The target is a bacterial group II intron maturase-specific domain-containing protein.

Target sequence: MSDYSPAISRKVARKLRQTIKREWNLKSHTHLSLNDLARRINPVVTGWINYYGRFCRSELHSVLNYVNMALVKWAMRKYKRLRRRKTRADKWLKGVARRSPQLFSHWQYQSWMIRAV

Starting nanobody, numbered sequentially along the chain: QVQLVESGGGSVQAGGSLRLSCAASGNTLLILYLGWFRQAPGKEREGVAALLRGTDNTYYADSVKGRFTVSLDNAKNTVYLQMNSLKPEDTALYYCAAKDRVPLNPDRWFKNWEYWGQGTQVTVSA

The two are predicted to dock like this:
Amino acid sequence: MSDYSPAISRKVARKLRQTIKREWNLKSHTHLSLNDLARRINPVVTGWINYYGRFCRSELHSVLNYVNMALVKWAMRKYKRLRRRKTRADKWLKGVARRSPQLFSHWQYQSWMIRAV
Amino acid sequence: QVQLVESGGGSVQAGGSLRLSCAASGNTLLILYLGWFRQAPGKEREGVAALLRGTDNTYYADSVKGRFTVSLDNAKNTVYLQMNSLKPEDTALYYCAAKDRVPLNPDRWFKNWEYWGQGTQVTVSA
């Protein structure tokens, strides 16, 4: 059918980031544990990786980095020791990813590209 | 800017089978959920089956579970509904639907669908 290897476009990436920001709004879910978030997020992000990952990995990885940033903001809202401590929250999430790299499905794809989250 | 066109509806006797098709066109790269709804005369529209693109995740209304199968051909941008063991109560106008929004809360899977087809009639006689 399609012989294209279409890249995830800027438009698609923007829509996925809008989904994370507006539809998920993780900051409003501090009643959930990190494991609870993973259970909800993993099926969706797996779908994004499987569907869009054939096209262009750089745009997809940018979107997945946006998921990581949303998790950092969630942690800053949930845990008093991280409140207003973005650098500490980034290191905390990076530590979680190092200790439990399978907790979020996208960390398997990003193990070498996880920034100072 | 997504257009959905259903086909495959018709009349069949109870116990029979039909396969509905829904071809999606336009900006389909943004479409992550595809599904089927139905509306019988005098009733509210109800969700029948849905799938999440890129995964094996499918959802079915209890009334059709085990009899209906939803599937997707990504290359053709076409979602199918295989309907087996049809009953008169399955008689309805069947709509294909799609959405690009993916809620965090799974309880909202059948809510806020953005794109709709015009419907294809399925009639099951006793």

All structures and binding effects described here are computed predictions, and however reasonable they look, none has been measured.

## Candidate 1: Positions 52, 55 and 57

L52I+T55S+N57T, all in CDR2, is predicted to bind better than the starting nanobody. The original Leu52 and Asn57 only graze target Pro43, whereas Ile52 and Thr57 both pack against it. Ser55, like the threonine before it, makes little contact. Branching close to the backbone may suit the exposed proline ring, though no mutation can be credited alone. This candidate becomes the current lead.

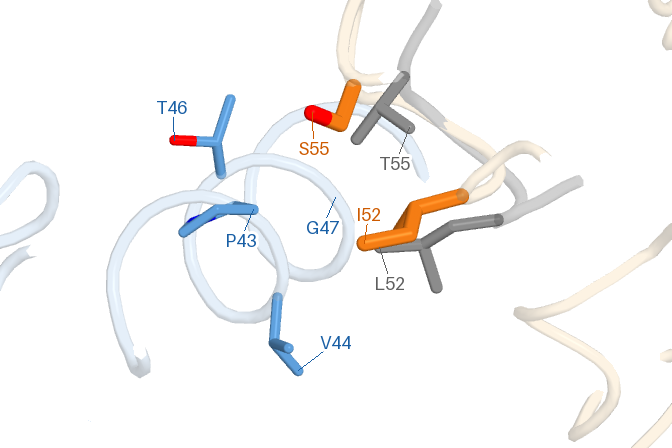
T55S and L52I near target Pro43, Val44, Thr46 and Gly47, with old side chains gray, new ones orange and target residues blue. Each close-up shows one of several predicted models, with close polar atoms joined by dashes; only those that persist from model to model count as bonds in the text.

## Candidate 2: Positions 52 and 54

With I52T+G54D, predicted affinity is far lower. In the current lead, Ile52 covers target Pro43 and the backbone of Gly54 hydrogen-bonds to target Asn50. The variant cannot be placed reliably, so explanations are tentative: threonine offers less nonpolar surface, and aspartate may crowd the target helix.

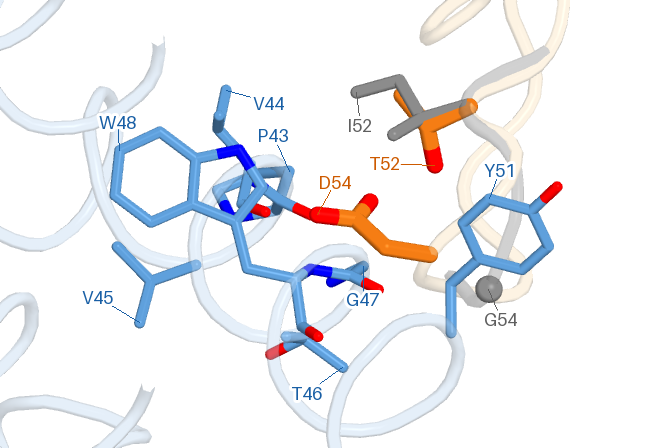
G54D and I52T laid onto the earlier pose, beside target Pro43, Val44, Gly47 and Tyr51.

## Candidate 3: Positions 30, 54 and 106

L30G+G54K+P106L is predicted to bind much worse. It removes the leucine that lies against target Val12 and Lys15, puts a long chain at position 54, and replaces the proline resting on target Arg40. No dependable model of the complex emerges to separate these effects.

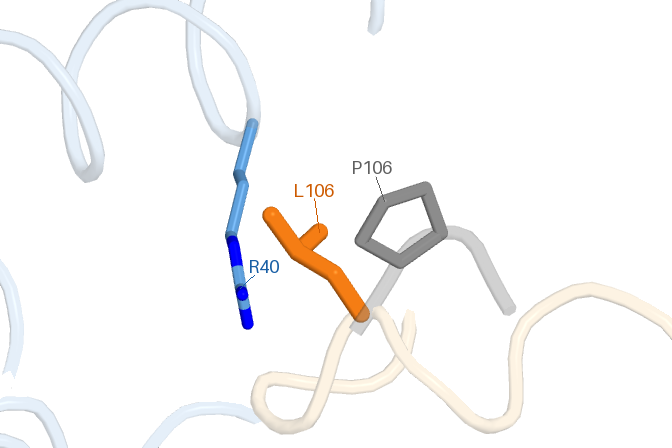
P106L laid onto the earlier pose, next to target Arg40.

## Candidate 4: Positions 101 and 111

R101Y+K111Y is predicted to be helpful. Arg101 in CDR3 originally forms a salt bridge with target Glu23, but hardly reaches it in the current lead. Tyr101 packs against target Thr19 and Glu23 and hydrogen-bonds to the latter, combining a broad ring with a polar tip. Position 111 has no lasting target contact before or after, so Tyr101 is the likelier contributor. Both mutations pass into the new lead.

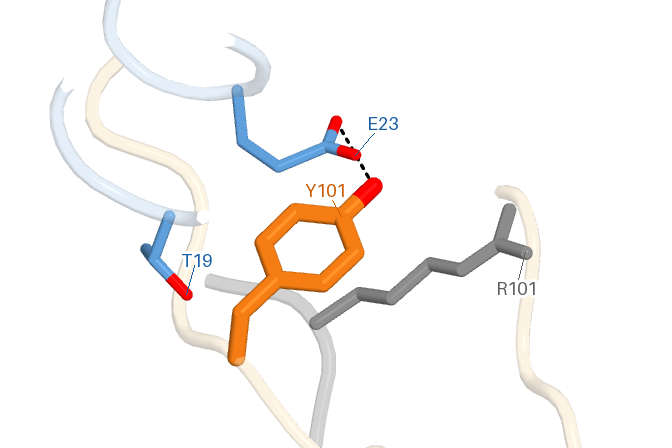
R101Y with target Thr19 and Glu23.

## Candidate 5: Positions 57 and 104

Predicted affinity is much lower for T57I+L104T. Ile57 meets target Pro43 just as threonine does. In CDR3, however, Leu104 lies against target Trp24, Arg40 and Ile41, and the shorter Thr104 loses Ile41. Poorer filling of this largely nonpolar site is a plausible cause.

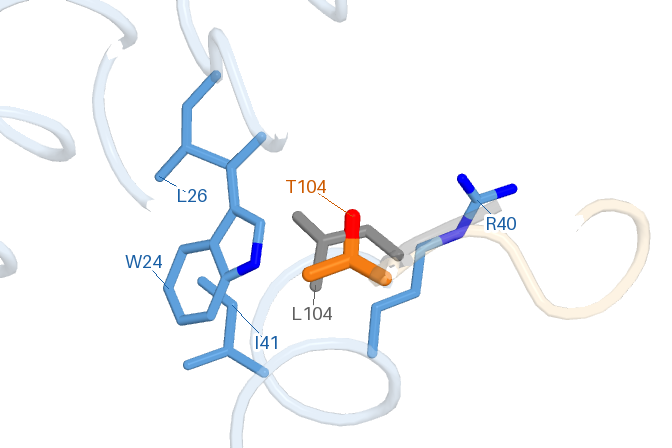
L104T among target Trp24, Leu26, Arg40 and Ile41.

## Candidate 6: Positions 53, 54 and 104

R53N+G54T+L104M is predicted to be very harmful. Met104 keeps the leucine's partners and extends to target Leu26, His29 and Leu37. Yet Asn53 gives up the arginine's packing and hydrogen bond with target Tyr51, and Thr54 touches that ring while losing the backbone bond to Asn50. Binder Leu29 also loses its packing. Wider contact in one loop apparently cannot offset disruption in the others.

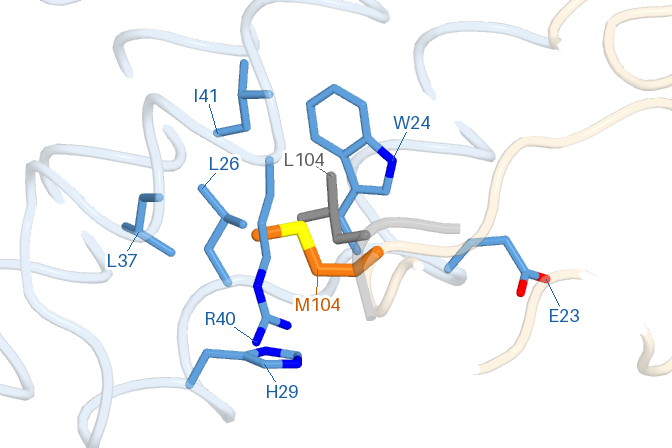
L104M surrounded by target Trp24, Leu26, His29, Leu37, Arg40 and Ile41.

## Candidate 7: Position 103

P103S alone is predicted to bind far worse. Neither residue has a stable contact with the target, so direct interactions do not explain the result. Proline restricts the backbone and may hold its CDR3 neighbors in position. Consistent with this, binder Tyr101 loses its packing on target Thr19.

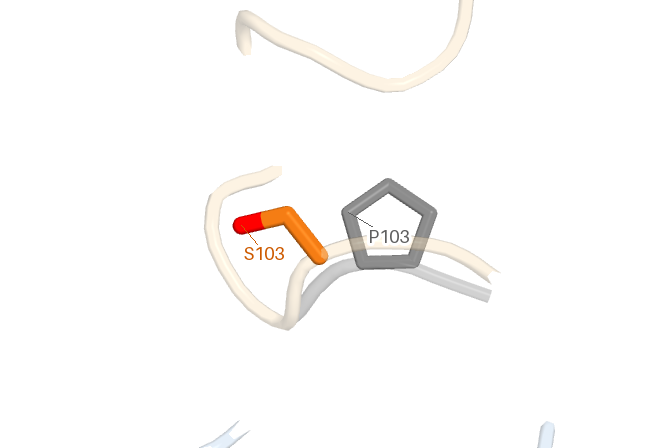
P103S, with no target residue close enough to be drawn.

## Candidate 8: Positions 32 and 101

For L32I+Y101L, predicted affinity is substantially lower. Ile32 in CDR1 keeps target Tyr52 but trades Tyr51 for Trp48. Leu101 still packs on target Thr19 and Glu23, and adds Lys15, but has no hydroxyl to bond with Glu23. Either the shifted aromatic contact or the missing bond could be responsible.

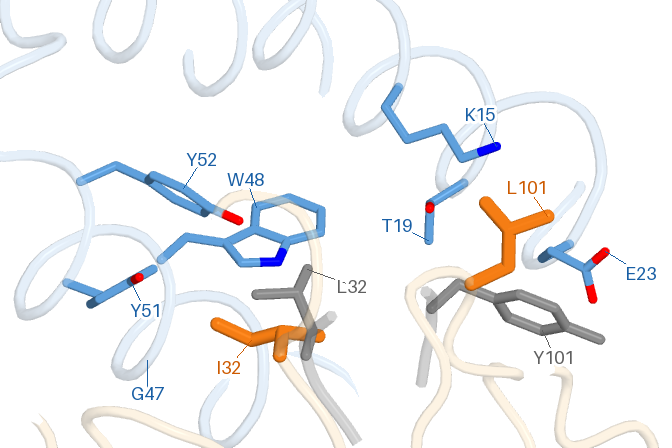
L32I and Y101L with target Lys15, Thr19, Glu23, Trp48, Tyr51 and Tyr52.

## Candidate 9: Position 52

I52W is predicted to be strongly harmful. Ile52 sits against target Pro43 and Val44, while tryptophan retains only Val44. Nearby, binder Ser55 loses its hydrogen bond to the backbone of target Pro43 and its packing on Thr46. The large ring probably keeps CDR2 from settling against the helix.

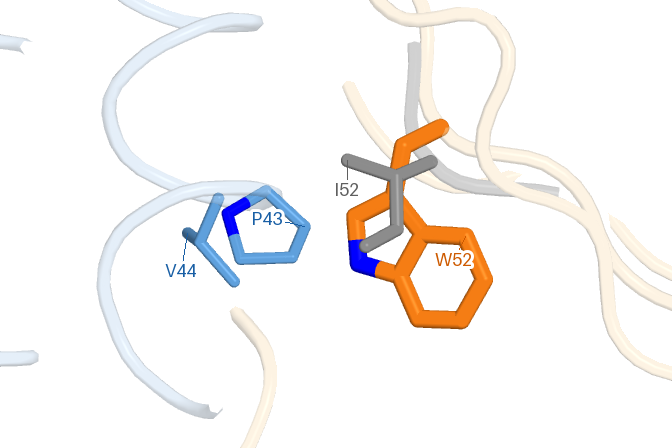
I52W beside target Pro43 and Val44.

## Candidate 10: Positions 54 and 100

G54S+D100Q is predicted to bind much worse. Ser54 preserves the backbone bond to target Asn50 and adds packing on Gly47, Asn50 and Tyr51, but binder Arg53 loses its hydrogen bond to Tyr51. Gln100 replaces the aspartate's salt bridge to target Lys15 with a hydrogen bond from a neutral side chain. Both crowding and lost charge pairing may contribute.

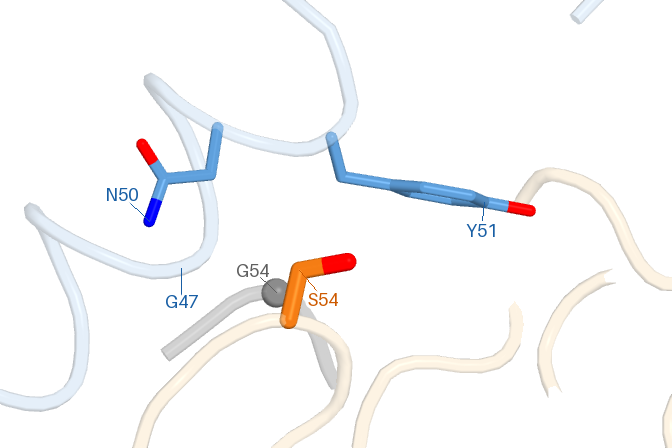
G54S against target Gly47, Asn50 and Tyr51.

## Candidate 11: Position 105

N105D is predicted to bind better. Asn105 merely brushes target Arg40, whereas Asp105 forms a salt bridge with it and hydrogen-bonds to target His29. The two side chains are almost the same size, which points to the negative charge as the source of the gain. This candidate becomes the current lead.

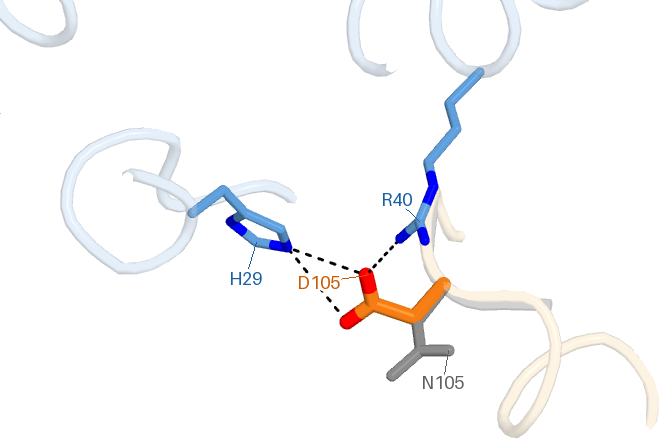
N105D with target His29 and Arg40.

## Candidate 12: Positions 52 and 53

I52N+R53S has a far lower predicted affinity. Small polar residues replace both the isoleucine on target Pro43 and Val44 and the arginine on target Tyr51. CDR2 presumably loses much of its grip, although the variant's pose is too uncertain to show this.

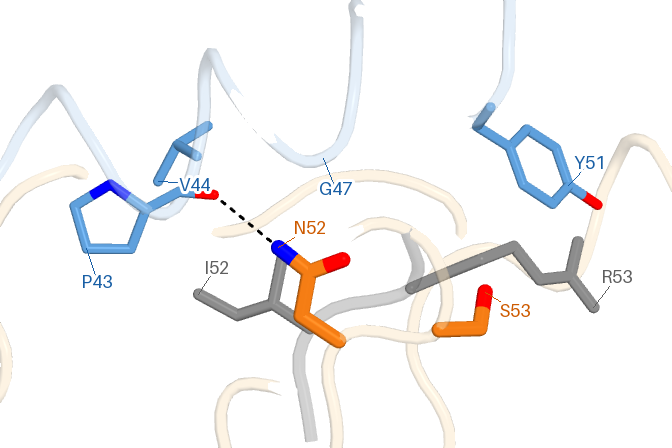
I52N and R53S near target Pro43, Val44, Gly47 and Tyr51.

## Candidate 13: Positions 29, 100 and 105

L29A+D100N+D105N is predicted to be very harmful. Ala29 keeps the backbone bond to target Tyr52 but loses the leucine's packing on Val12, Tyr52 and Phe55. Asn100 hydrogen-bonds to target Lys15 without the salt bridge, and Asn105 undoes the pairing with target Arg40. Nonpolar and charged contacts disappear together, so their shares are unknown.

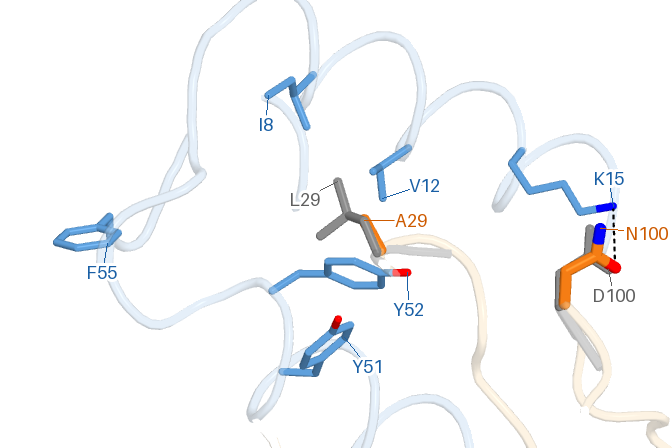
L29A and D100N with target Val12, Lys15, Tyr52 and Phe55.

## Candidate 14: Positions 27, 54 and 101

N27H+G54A+Y101V is predicted to bind worse. His27 loses only a marginal contact with target Lys11. Ala54 adds packing much as serine does, and binder Arg53 again loses its bond to target Tyr51. Val101 still touches target Glu23 but lacks the hydrogen bond and no longer reaches Thr19. The mutations at 54 and 101 seem the likelier causes.

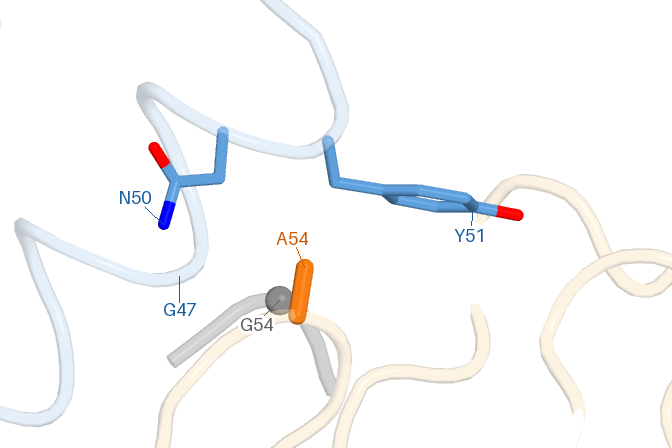
G54A beside target Gly47, Asn50 and Tyr51.

## Candidate 15: Position 28

T28L is predicted to be harmless, with affinity about unchanged. Thr28 scarcely meets target Tyr51. Leu28 bonds to it through the backbone, while binder Leu29 loses packing on target Tyr52, and these changes may cancel. The mutation is not carried forward.

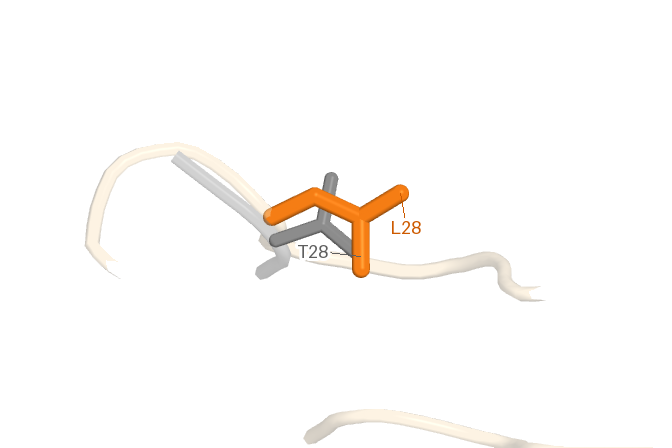
T28L, with no target residue near enough to be shown.

## Candidate 16: Positions 28 and 100

With T28V+D100Q, predicted affinity is much lower. Val28 stays as peripheral to target Tyr51 as threonine. Gln100 loses the salt bridge and nearly all contact with target Lys15, and neighboring Tyr101 loses its bond to target Glu23. Since position 28 tolerates leucine, removal of Asp100 is the more probable cause.

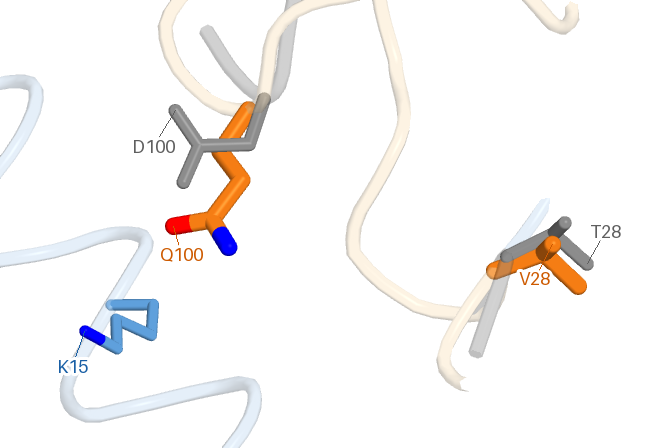
D100Q and T28V, shown with target Lys15.

## Candidate 17: Positions 53 and 105

R53Y+D105Q is predicted to bind far worse. Tyr53 packs on target Tyr51 without the arginine's hydrogen bond. Gln105 keeps the bond to target His29 but cannot form a salt bridge with Arg40. Each substitute appears to do only part of the original residue's job.

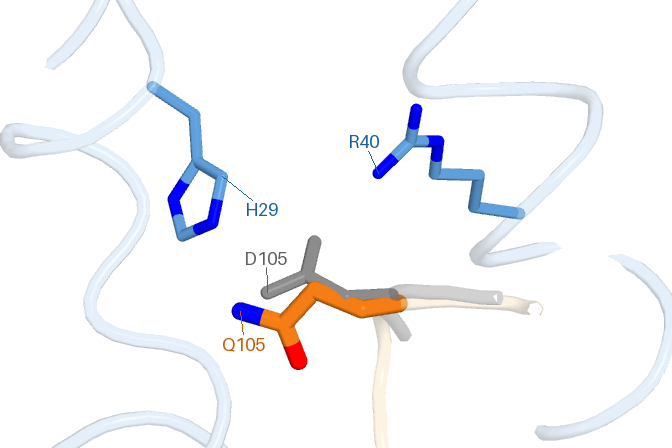
D105Q near target His29 and Arg40.

## What the target asks of a binder

The best design overall is candidate 11, which carries L52I+T55S+N57T+R101Y+N105D+K111Y. It has a confidently modelled interface and is predicted to bind far better than the starting nanobody.

Final sequence: QVQLVESGGGSVQAGGSLRLSCAASGNTLLILYLGWFRQAPGKEREGVAALIRGSDTTYYADSVKGRFTVSLDNAKNTVYLQMNSLKPEDTALYYCAAKDYVPLDPDRWFYNWEYWGQGTQVTVSA

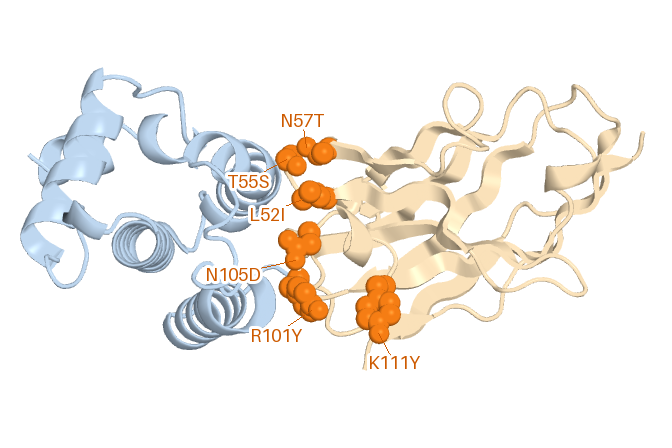
The final complex, with the target pale blue, the binder pale orange and side chains that differ from the start as orange spheres.

In CDR3, the predictions favor aspartates at 100 and 105, facing target Lys15 and Arg40. Tyr101 supplies packing and a hydrogen bond at target Glu23, Val102 bonds through its backbone to target Trp24, and Leu104 provides nonpolar bulk against target Trp24 and Ile41. Pro103 appears to support this arrangement.

In CDR2, they favor compact side chains around target Pro43 (Ile52, Ser55 and Thr57), with Arg53 on target Tyr51 and Gly54 beside target Asn50. In CDR1, leucines 29, 30 and 32 cover the surface formed by target Val12, Tyr51, Tyr52 and Phe55.

The predictions argue against neutralizing either aspartate, shortening the contacting leucines, placing tryptophan at 52 or loosening the backbone at 103. Every candidate with a side chain at 54 also ranks lower, though each carries other mutations. Additional contacts are no guarantee of higher predicted affinity when existing hydrogen bonds and charge pairs are lost.